Student: The target is the divalent-cation tolerance protein CutA from Verrucomicrobiae: MEEASDYSIVWVTAPDLKVAHDLVKEVLALHLAACAKIIPGIESHYWWQSQLESASECQIVFKTRKALMAALGEVIQAHHPYEVPECVSVAMQAGLPSYLQWIDQETDQSPTNA

The starting binder is a nanobody: EVQVVESGGGLVQPGGSLRLSCAASGFSFSRLPVYIAWYRQAPGNQHERVAIILHGGTTSYRDSVKGRFTISRDNAKNTGYLQMNSLKSEDTAVYYCATFWFDYSGGPTLNEYWGQGTQVTVSS

With residues numbered sequentially along each chain, where does it sit?

Tutor: All structures and outcomes here are computed, so real binding may differ. The binder's CDR3 covers the target helix bearing E26, A29 and L30, and reaches the loop around P111. CDR2 meets the helix bearing A71 and E74, while framework residues contact target T107, D108 and S110.

Student: The first variant is G56Y/S60A, in CDR2. G56's backbone hydrogen-bonds to target E74, and S60 to the backbone of target A67. What happens?

Tutor: Predicted affinity increases, making this the baseline. Y56 keeps the backbone bond and rests against target E74 and A78, while A60 only grazes the helix. Added packing may help, but neither swap is tested alone.

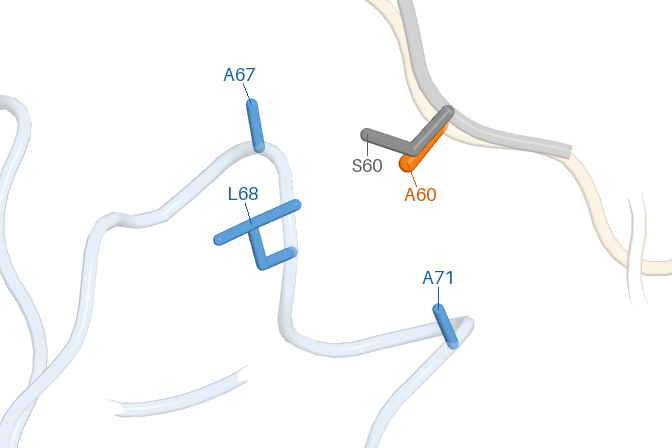
S60A beside target A67, L68 and A71, with the old side chain gray, the new orange and target residues blue. Each close-up shows one of several predicted models, with close polar atoms joined by dashes; some don't hold up in repeat predictions, and the text doesn't count them.

Student: What about A60D/E112D? A60 brushes target A67, L68 and A71, and E112 in CDR3 brushes target P111 and N113.

Tutor: The modelled interaction gets much weaker, and the binder cannot be placed reliably. Aspartate may be unwelcome beside those nonpolar helix residues, though shortening E112 could also matter.

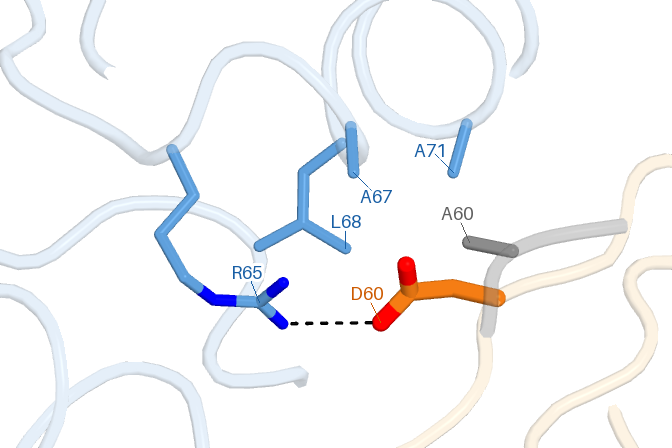
A60D near target R65, A67, L68 and A71.

Student: F102K/E112R changes E112 again, along with the CDR3 ring that lies against target E26, A29 and L30.

Tutor: That is predicted to destabilize the complex greatly. No dependable arrangement emerges, perhaps because lysine cannot replace the ring's nonpolar packing or because reversing the charge at 112 is costly.

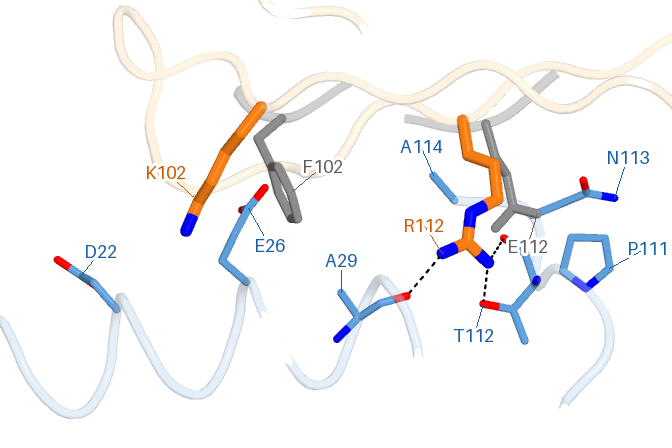
F102K/E112R with target E26, A29, P111 and T112.

Student: And Y104R/P108G, in CDR3? Y104 hydrogen-bonds to and packs against target E26 and H79, while P108 meets target D22, K25 and E26.

Tutor: Predicted affinity is essentially unchanged, so the baseline stays. R104 forms a salt bridge with target E26 and still bonds to H79, but G108 makes no lasting contact and binder F102 loses some packing. The gains and losses may cancel.

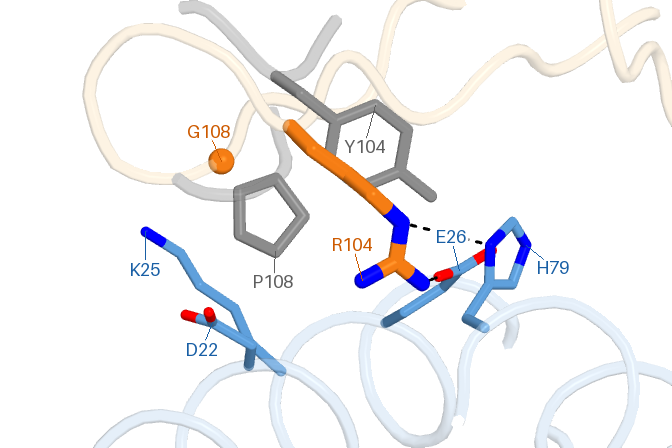
Y104R/P108G with target D22, K25, E26 and H79.

Student: H55P replaces a CDR2 histidine whose backbone hydrogen-bonds to target E74. How does it fare?

Tutor: The modelled interface improves, and H55P joins the baseline. Proline gives up that bond and hardly touches E74, while binder Y35 gains packing against target V75. Its rigid ring may hold CDR2 in a useful shape.

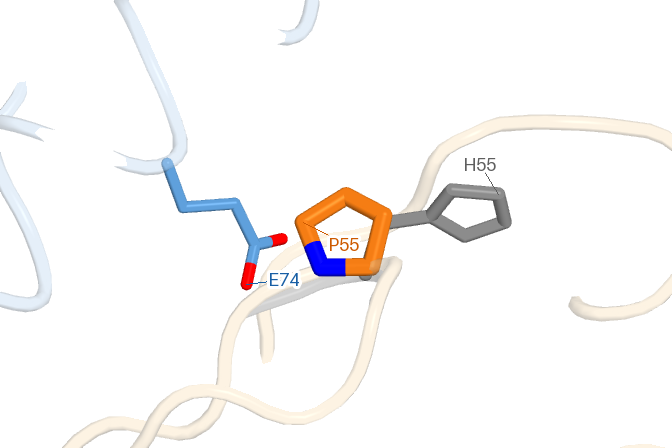
H55P beside target E74.

Student: What does P55N do to that glancing contact with target E74?

Tutor: Predicted affinity decreases, so proline stays. Asparagine restores the backbone bond, but binder Y35 loses target V75. Loop shape seems to matter more than this bond.

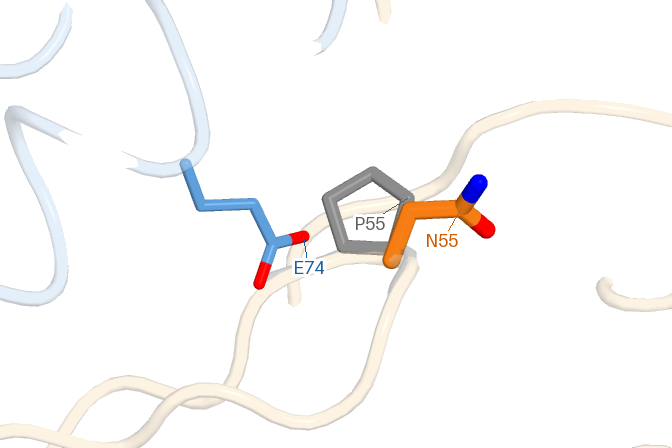
P55N beside target E74.

Student: Next is Y56G/G57A. Y56 has its backbone bond to target E74 and packs against E74 and A78; G57 just grazes E74.

Tutor: The pair is predicted to stabilize the complex and is carried forward. G56 keeps the bond without the packing, and A57 still only grazes E74. Contacts don't explain the gain, though the tyrosine appears dispensable here.

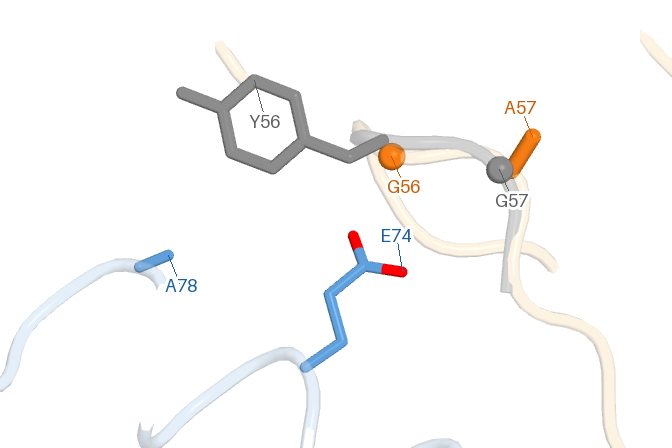
Y56G/G57A with target E74 and A78.

Student: How about F100L? This CDR3 ring sits against target L30 and P111.

Tutor: The modelled interaction is about as strong as before, and the baseline keeps F100. Leucine retains only P111, which binder Y39 and W114 now also touch, so a smaller hydrophobic side chain seems adequate.

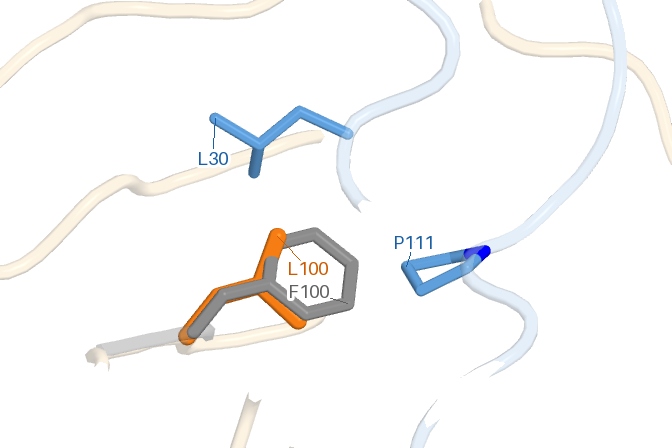
F100L with target L30 and P111.

Student: G56I/F102R changes the glycine bonded to target E74 and the ring on target E26, A29 and L30.

Tutor: Predicted affinity decreases sharply, with no trustworthy placement of the binder. Arginine could pair with E26 in principle, but probably suits A29 and L30 poorly. Branched isoleucine might also strain CDR2.

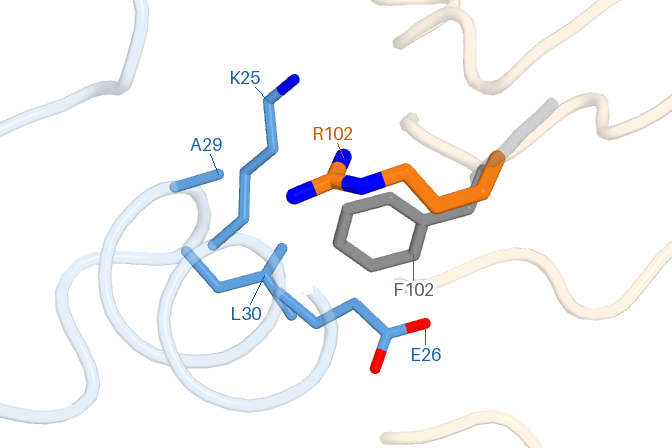
F102R, overlaid on the baseline's pose, with target K25, E26, A29 and L30.

Student: And G56K/F102Y, starting from those same contacts?

Tutor: The modelled interface deteriorates badly. K56 keeps the backbone bond and packs against target E74, but Y102 holds only target E26. Losing the nonpolar contacts is a plausible cause, although this pair cannot separate the swaps.

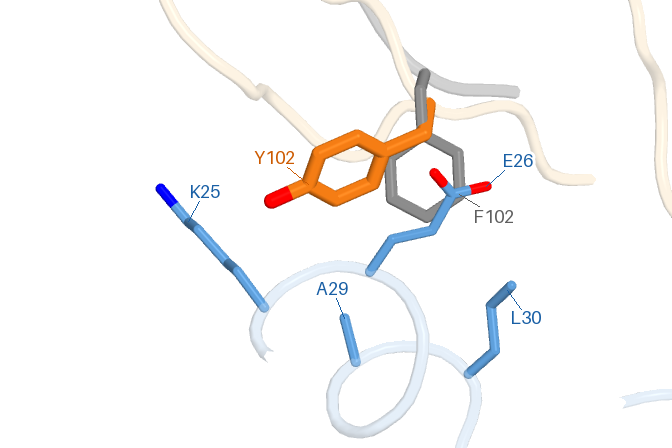
F102Y with target K25, E26, A29 and L30.

Student: What of P55Y/L110I? P55 skims target E74, while L110 in CDR3 packs against target A29, L30 and P111.

Tutor: Here the modelled interaction gets far weaker. Y55 still only skims E74, I110 scarcely reaches the target, and binder Y104 loses its bond to target H79. Isoleucine's earlier branching may fit poorly, and removing proline may loosen CDR2.

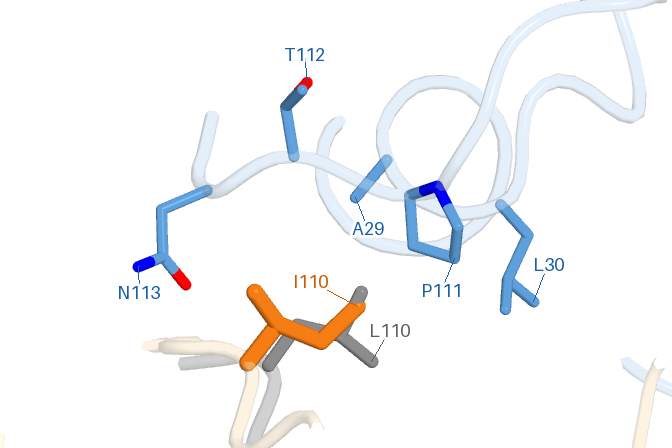
L110I with target A29, L30, P111 and T112.

Student: Then Y104S/E112M. In this baseline, Y104 hydrogen-bonds to target E26 and H79, and E112 rests against target P111 and T112.

Tutor: There is a large decrease in predicted affinity. S104 has no stable contact, and M112 keeps only P111. Serine is probably too short to bridge E26 and H79, though methionine may share the blame.

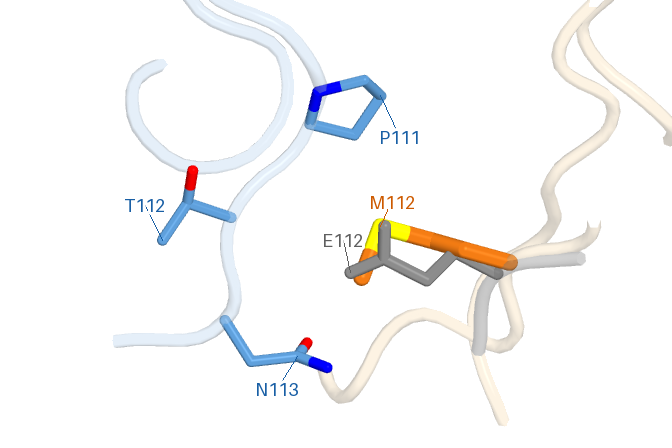
E112M with target P111, T112 and N113.

Student: What does F102Y do alone, where phenylalanine meets target E26, A29 and L30?

Tutor: It is predicted to destabilize the complex severely. Tyrosine touches all three, yet binder Y104 loses its bond to target H79, and binder P108 and L110 lose target E26 and A29, respectively. Accommodating one extra hydroxyl may disturb the rest of CDR3.

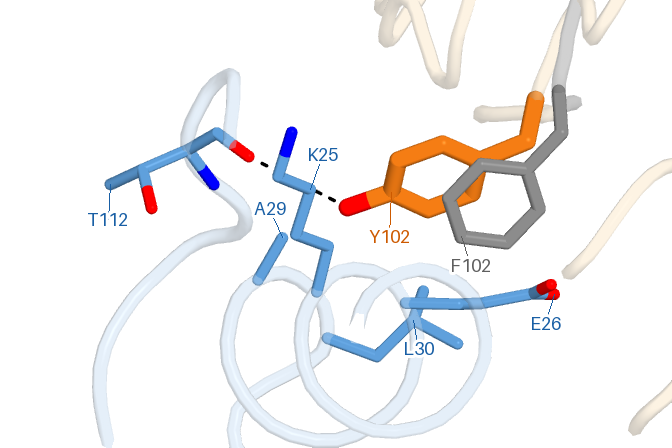
F102Y with target K25, E26, A29, L30 and T112.

Student: F100E/E112D alters the ring on target L30 and P111 and the glutamate on target P111 and T112. What follows?

Tutor: The modelled interaction gets weaker. E100 merely brushes L30, D112 makes no persistent contact, and binder L110 loses P111. A carboxylate probably suits this nonpolar patch poorly, and aspartate may lack the reach.

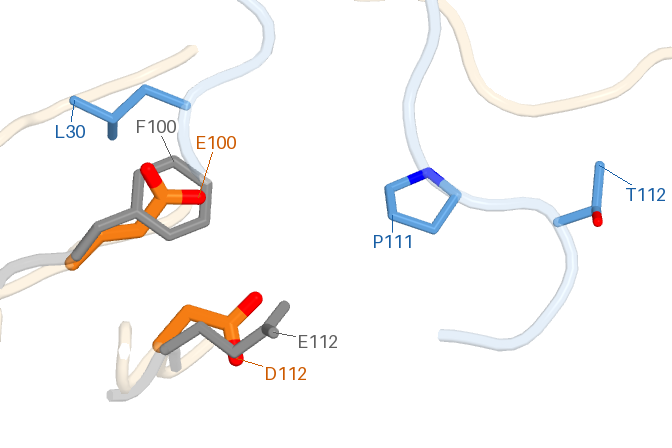
F100E/E112D with target L30, P111 and T112.

Student: And Y35R/F102R? Y35 in CDR1 lies against target L30 and V75, and F102 against target E26, A29 and L30.

Tutor: Predicted affinity decreases steeply, leaving no reliable pose to inspect. Both swaps put charge where aromatic rings cover L30, which may explain the loss.

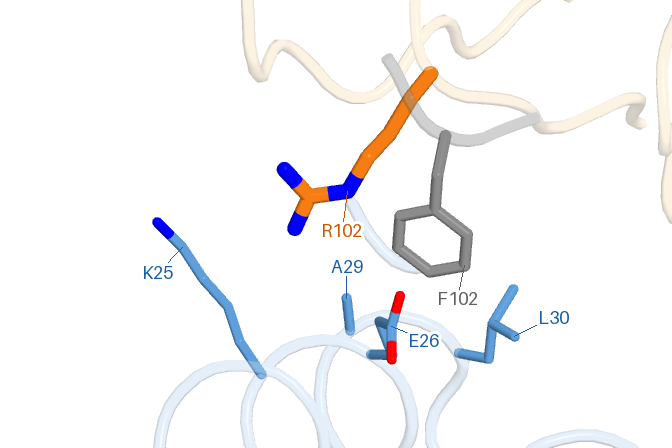
F102R, superimposed on the baseline's pose, with target K25, E26, A29 and L30.

Student: What about F100R/E112Y, again replacing F100 on target L30 and P111, and E112 on target P111 and T112?

Tutor: The modelled interface deteriorates greatly. Y112 spreads across target P111, T112 and N113, but R100 keeps only P111, and binder L110 loses target A29 and L30. Extra loop contact apparently cannot make up for lost helix packing.

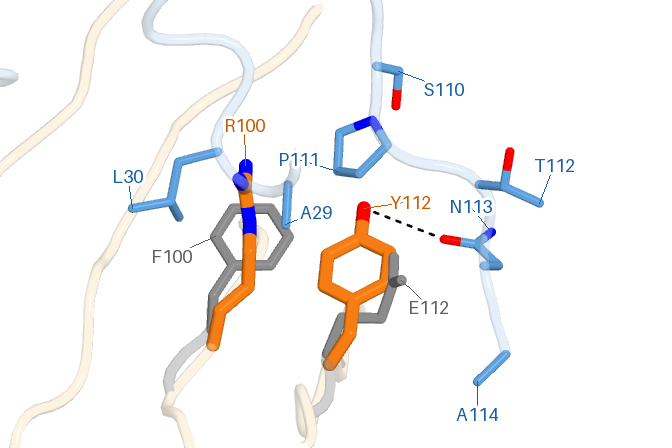
F100R/E112Y with target A29, L30, P111, T112 and N113.

Student: Which design comes out best overall?

Tutor: The one carrying H55P/G57A/S60A, with position 56 back to glycine. Its interface is confidently modelled, and its predicted affinity is far above the start's.

Its sequence is: EVQVVESGGGLVQPGGSLRLSCAASGFSFSRLPVYIAWYRQAPGNQHERVAIILPGATTAYRDSVKGRFTISRDNAKNTGYLQMNSLKSEDTAVYYCATFWFDYSGGPTLNEYWGQGTQVTVSS

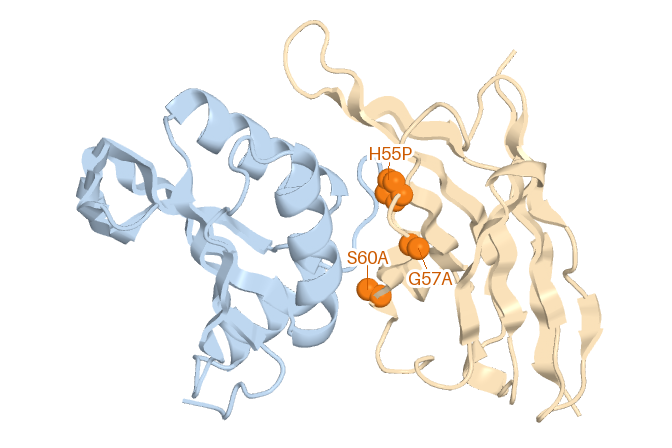
The final complex, with the target pale blue, the binder pale orange and the H55P/G57A/S60A side chains as orange spheres.

Student: So what does this target want from a binder?

Tutor: The predictions favor nonpolar cover over target A29, L30 and P111, supplied by binder Y35, F100, F102 and L110. Position 102 prefers phenylalanine even to tyrosine, whereas 100 tolerates leucine. Position 104 seems to need a long hydrogen-bonding side chain that reaches target E26 and H79.

In CDR2, they favor proline at 55 and small residues at 56, 57 and 60, while binder L54 and T58 hold the helix around target E74. Binder R49 bonds to the target backbone and R62 pairs with target D108, though neither is varied.

Avoid charge at binder positions 35, 60, 100 and 102, and shortening 104, bearing in mind that those warnings come from paired swaps.